Nanobody substitutions against a bacterial DUF2853 family protein

The target is a bacterial DUF2853 family protein: MSKRDDLIAKYADDLKNKCGMTPDMDLLTKVTIGCGPSIYNDDASTVAGSQASELETVKNNFLMKKLGLADGPQLMDGINSVIETYGKSERSKYRAVVYYMLTKHFGKESTYG

The starting nanobody, numbered sequentially along its chain, is: EVQLVESGGGLVKPGGSLRLSCAASGFTVSDYIMFWFRQAPGKEREFVSAIFQDGDTQYADSVKGRFTISRDNAKNSLYLQMNSLRAEDTAVYYCVTADSEGRKYKVYWGQGTLVTVSS

Modelled complex:
């Protein structure tokens, strides 16, 4: 059994039922692959929305480096918007779900082909 | 407790059609996202299609326009209508659901049903 496929099913559930989005499954799969092996580690596969250093890492390593976005206040505004949409009470936010939502938020689906 | 049992696989010529069925027990299919995944020989499993709780559907690009996912809530069953089959569709097809109560990696898979598309 592929653990990646199990995770993709869980991410789809979170997008639909916690984030109010019907996922594009091809994009979600590509985003999940792009996260690499960290998806199999509980700590590395999640984003703690209450920790500024984790959000800064999302901005620098994903939004700027992977998606090619220029730095500016809109990057953190987008991150905060996505974190809030996922749910204030959700303690464990999957990195792949956050990255999927950010890709949609900034219109950068073409990064994944 | 949760069981997913696929059926309807078989040998079919290119251009043909098959309808796969998945009988579910231990949960109500309309309460969860239901998926079809497939695994071709020597390849990783890949997503094929999903039907969401509200009836929205999604398809892998490779099957769009040829495959149709559906469910019958009265029979607690999931279906995949496969038309215009190609050799590349040869795979074991799996019915899949996630246990939303679990919150972790708990995903249930059927045993699979083999579809062979060959001349």

All structures and binding outcomes described here are computed predictions, and none has been measured.

The first step, F35Y in the binder's CDR1, gives a predicted loss. Phe35 rests against Ala9 and Ala12 on a target helix, whereas the tyrosine variant cannot be placed reliably. An added hydroxyl may be costly to bury against methyl groups that offer it no hydrogen bond. The starting sequence remains the working design.

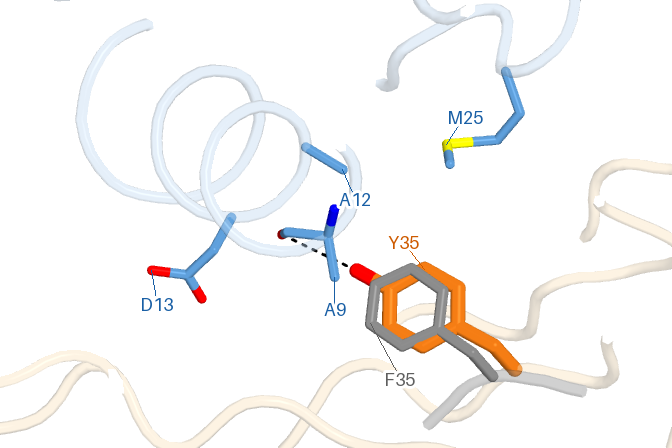
F35Y beside target Ala9, Ala12, Asp13 and Met25, with the old side chain in gray, the new one in orange and target residues in blue. Dashes in these pictures mark polar contacts in a single prediction; the text goes by what most predictions agree on, which may be fewer bonds.

With Y105S in CDR3, predicted affinity increases. The binder's tyrosine lies against target Lys10, and the much smaller serine keeps that contact. The ring therefore seems unnecessary and may be awkward to accommodate, though the contacts do not establish why. Ser105 joins the working design.

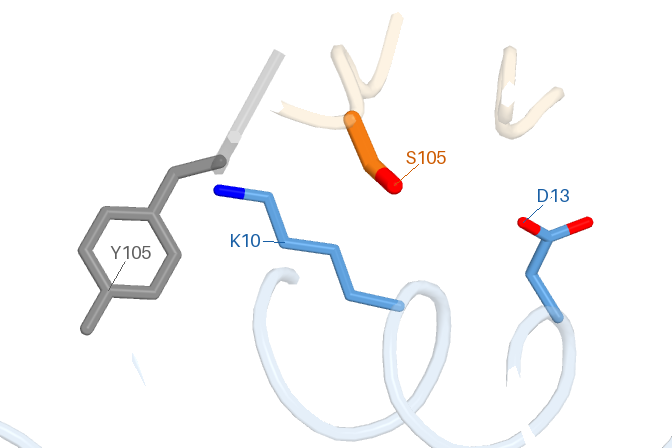
Y105S near target Lys10 and Asp13, with the old binder laid onto the new pose.

V107Y, also in CDR3, brings a large predicted loss. The binder's Val107 fits against target Asp6, Ala9 and Lys10, and with tyrosine there is no dependable model of the complex. A compact side chain this close to the helix probably cannot give way to a long aromatic one without crowding it. Valine stays.

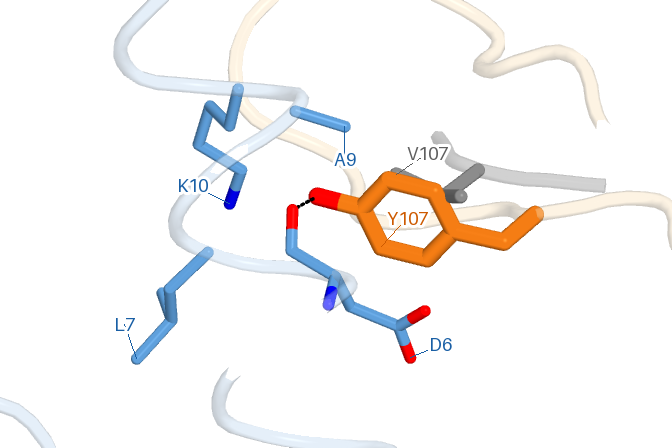
V107Y with target Asp6, Leu7, Ala9 and Lys10.

The CDR1 variant I33W is expected to be a far weaker binder. Ile33 touches target Asp13 in the working design, but how the tryptophan variant would sit is uncertain. The likely difficulty is fitting a broad indole ring into space suited to isoleucine, and the substitution is dropped.

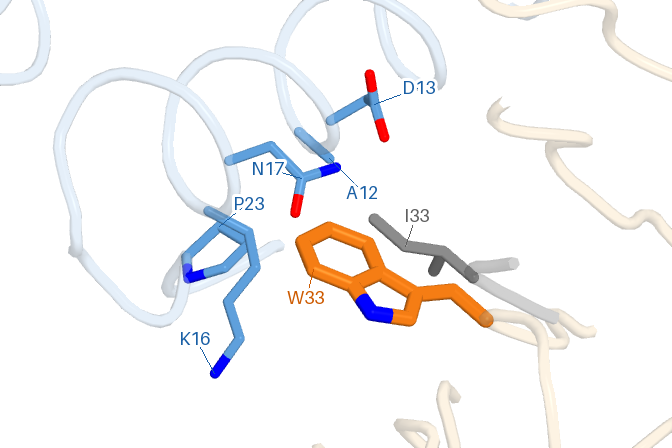
I33W among target Ala12, Asp13, Lys16, Asn17 and Pro23.

The next step, T57I in CDR2, yields a predicted gain. Neither threonine nor isoleucine makes a lasting contact with the target, but the binder's neighbouring Gln58 acquires a hydrogen bond to the backbone of target Met25. The benefit may thus be indirect, with isoleucine adjusting how this stretch of the binder sits. Ile57 is carried forward.

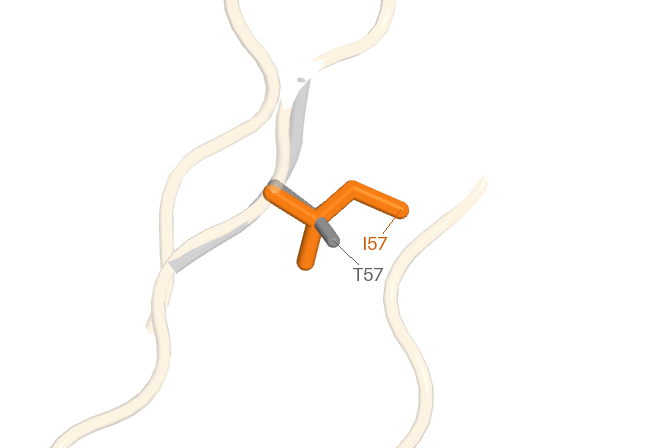
T57I, with no target residue near enough to be drawn.

Predicted affinity increases with A98V in CDR3. The binder's alanine only grazes target Ala9 and Asp13, while valine settles against both, and binder Val107 gives up its contact with Ala9. Valine's extra methyl groups plausibly fill a small gap over the helix. Val98 enters the working design alongside Ser105 and Ile57.

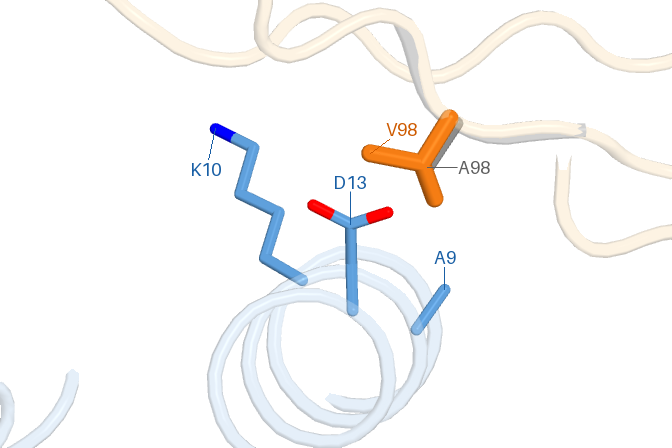
A98V beside target Ala9, Lys10 and Asp13.

D31T in CDR1 leaves predicted affinity essentially unchanged. Neither residue engages the target consistently, which probably explains why removing the charge matters so little. Elsewhere, binder Arg45 loses its contact with target Asp5 at no evident cost. The working design keeps Asp31.

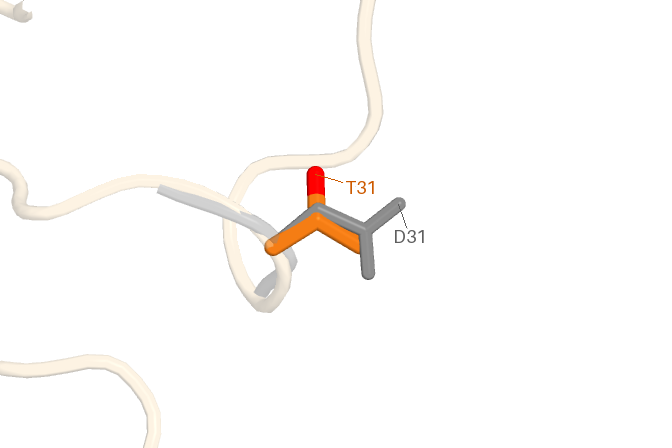
D31T, with no target residue within drawing distance.

F52G in CDR2 produces a large predicted loss. The binder's Phe52 spans target Lys16, Thr22 and Pro23, where a helix meets a loop, and glycine holds none of these contacts. Binder Gln58 also shifts, meeting target Thr22 but losing its packing and backbone hydrogen bond with Met25. The ring appears to supply an important nonpolar surface and may help position nearby residues, so Phe52 stays.

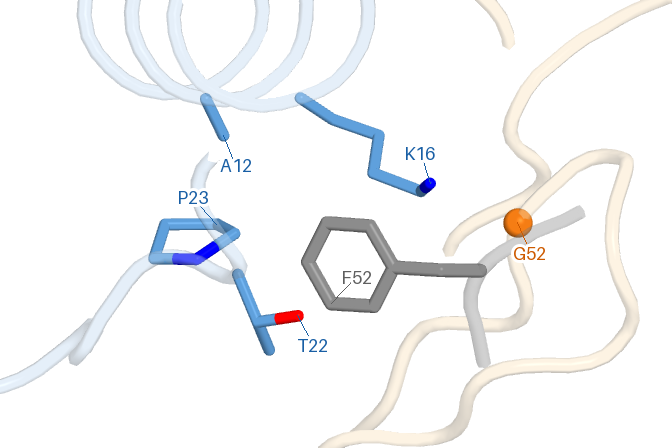
F52G with target Ala12, Lys16, Thr22 and Pro23.

The CDR3 variant S100N is expected to bind about as well as the working design. Binder Ser100 hydrogen-bonds to target Asp13; asparagine keeps that bond, packs against the same residue and adds a hydrogen bond to Asp14. The new interactions may only repay the cost of taking these polar groups away from water. The substitution is not adopted.

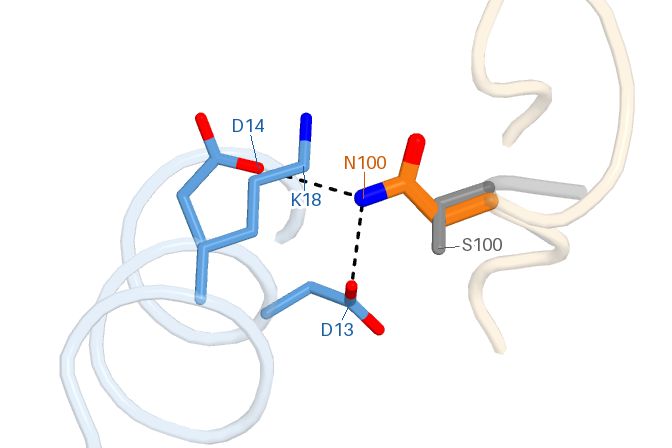
S100N near target Asp13, Asp14 and Lys18.

With Q53L in CDR2, predicted affinity decreases. The binder's glutamine forms a hydrogen bond with target Asn17, which leucine merely brushes. Leucine is similar in size but has no amide, so the missing polar pairing is the likely cause. Gln53 is retained.

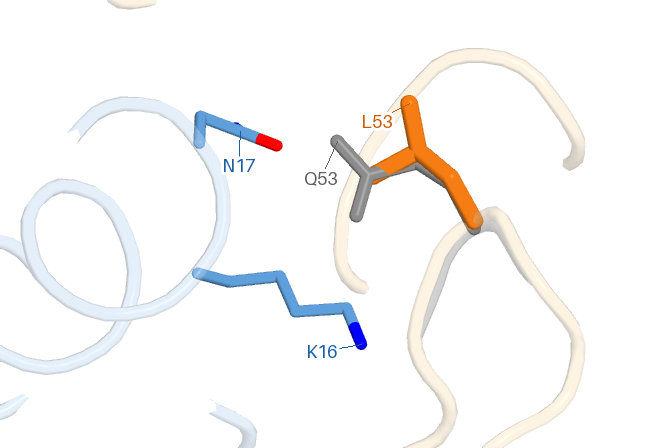
Q53L beside target Lys16 and Asn17.

F35R returns to CDR1 and gives a large predicted loss. The contact of binder Phe35 with target Ala9 and Ala12 is nonpolar, and the arginine variant has no trustworthy bound arrangement. Burying a long, charged side chain there is presumably even less favorable than burying tyrosine's hydroxyl. Phenylalanine remains.

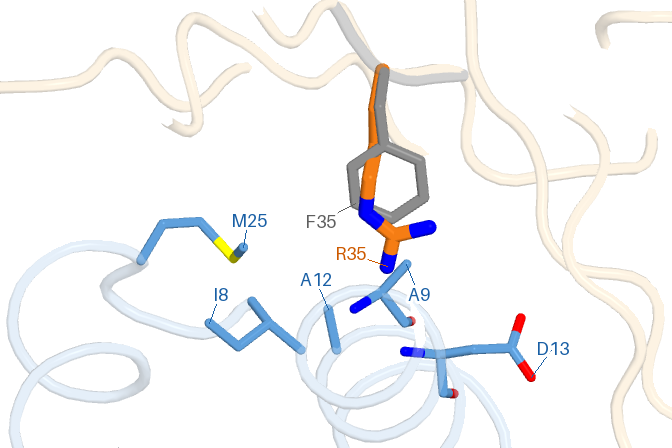
F35R laid onto the earlier design's pose, with target Ile8, Ala9, Ala12, Asp13 and Met25.

D56Y in CDR2 is expected to make a weaker binder. Binder Asp56 forms a salt bridge with target Lys16 and both touches and hydrogen-bonds to Thr22, whereas tyrosine keeps only the packing against Thr22. Binder Gln58 trades its packing on target Pro23 for a hydrogen bond to that residue's backbone, and binder Ile33 and Asp61 lose contact with target Asp13 and Asp26, respectively. A ring seems a poor replacement for a well-paired carboxylate, and Asp56 is kept.

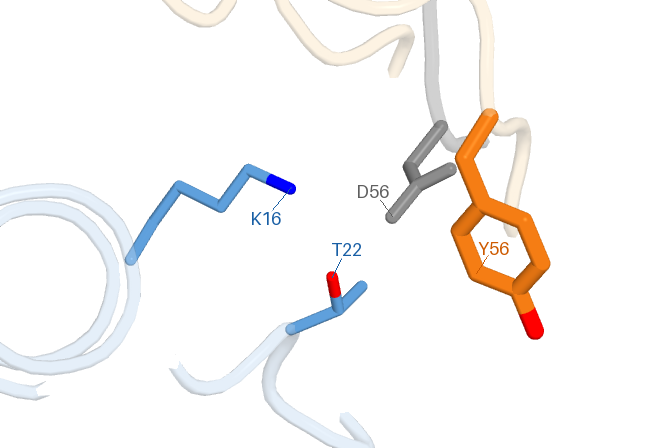
D56Y next to target Lys16 and Thr22.

Predicted affinity decreases sharply with F35W in CDR1. Tryptophan preserves the contacts with target Ala9 and Ala12 and also reaches Met25. However, binder Gln58 loses its hydrogen bond to the Met25 backbone and exchanges packing on target Pro23 for a bond to its backbone, while binder Asp61 no longer rests on target Asp26. The larger ring may wedge the adjacent interface out of position despite touching more of the target itself. The working design is unchanged.

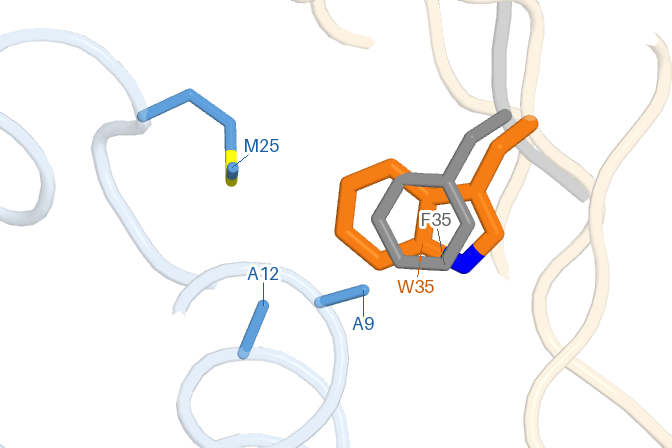
F35W with target Ala9, Ala12 and Met25.

S105L in CDR3 makes no appreciable difference to predicted affinity. Leucine still lies against target Lys10 but lacks the backbone hydrogen bond that Ser105 makes to it in the working design. Binder Arg45 moves from target Asp5 to Met1, which binder Trp109 now also touches. The salt bridge from binder Glu44 to target Arg4 disappears, as does the hydrogen bond from binder Ser100 to target Asp13. These changes may offset one another or each matter little. Ser105 stays.

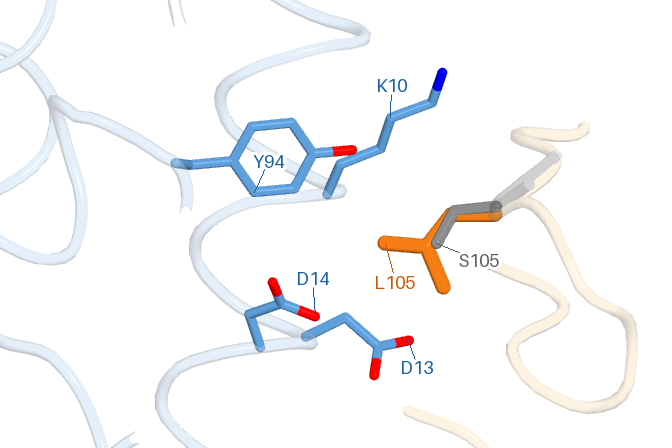
S105L near target Lys10, Asp13, Asp14 and Tyr94.

I33E in CDR1 results in a large predicted loss. Binder Ile33 at this stage contacts target Asp13 and Lys16; glutamate touches only Asp13 and brings its own negative charge close to it. Binder Gln58 gains contact with target Thr22 but loses its hydrogen bond to the Met25 backbone. Repulsion between the carboxylates is the likeliest explanation, and isoleucine is retained.

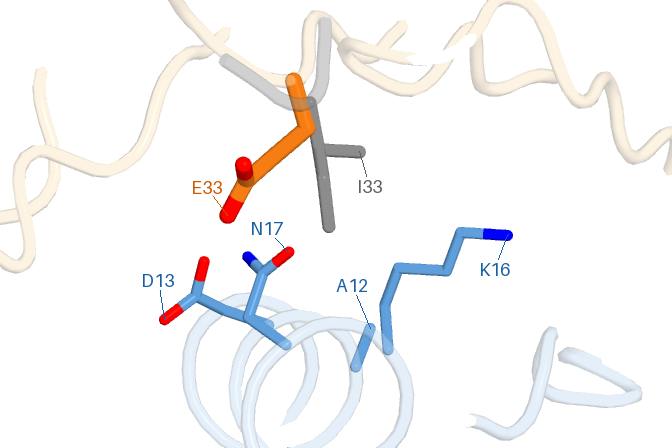
I33E among target Ala12, Asp13, Lys16 and Asn17.

The CDR2 variant F52K is expected to be a much weaker binder. It gives up the ring that covers target Lys16, Thr22 and Pro23, and its position on the target cannot be modelled with confidence. Like glycine, lysine lacks a flat nonpolar face, and its charge may also be unwelcome beside Lys16. Phe52 is kept.

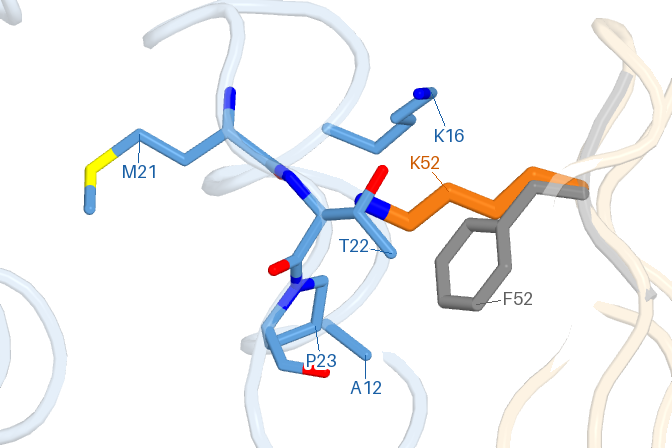
F52K laid onto the earlier design's pose, with target Ala12, Lys16, Met21, Thr22 and Pro23.

The best design overall carries T57I/A98V/Y105S and is expected to be a far stronger binder than the start: EVQLVESGGGLVKPGGSLRLSCAASGFTVSDYIMFWFRQAPGKEREFVSAIFQDGDIQYADSVKGRFTISRDNAKNSLYLQMNSLRAEDTAVYYCVTVDSEGRKSKVYWGQGTLVTVSS

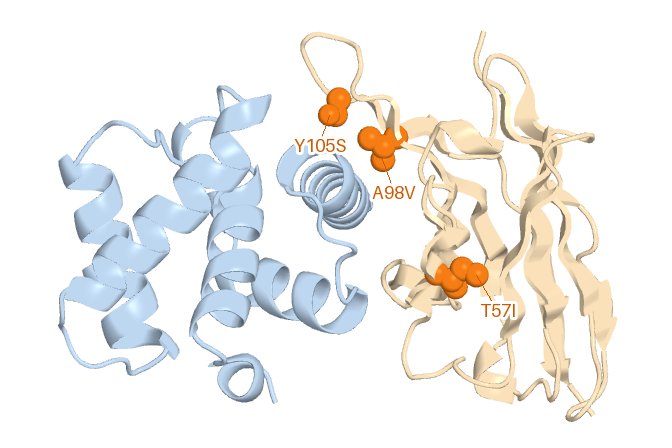
The final complex, with the target in pale blue, the binder in pale orange and the side chains of T57I/A98V/Y105S as orange spheres.

The predictions favor a binder that covers the target helix around Ala9, Ala12 and Asp13 with closely sized nonpolar side chains: Ile33, Phe35, Val98 and Val107. Modest growth from alanine to valine helps at binder position 98, but tryptophan at 33 or 35 and tyrosine at 107 bring large predicted losses. A hydroxyl or positive charge at 35 and a negative charge at 33 are also best avoided.

Around target Lys16, Asn17 and the following loop, the predictions favor an aromatic ring at binder position 52, a hydrogen-bonding amide at 53 and a carboxylate at 56. Glycine or lysine at 52 is especially costly. Isoleucine is preferred to threonine at 57, perhaps through its effect on binder Gln58. There is more freedom at binder positions 31 and 100, where the substitutions tried are neutral, and at 105, where serine improves on tyrosine and leucine does about as well as serine. The modelled interface also includes the salt bridge from binder Asp54 to target Lys16 and framework contacts from Phe37, Phe47 and Trp109, whose importance remains untested.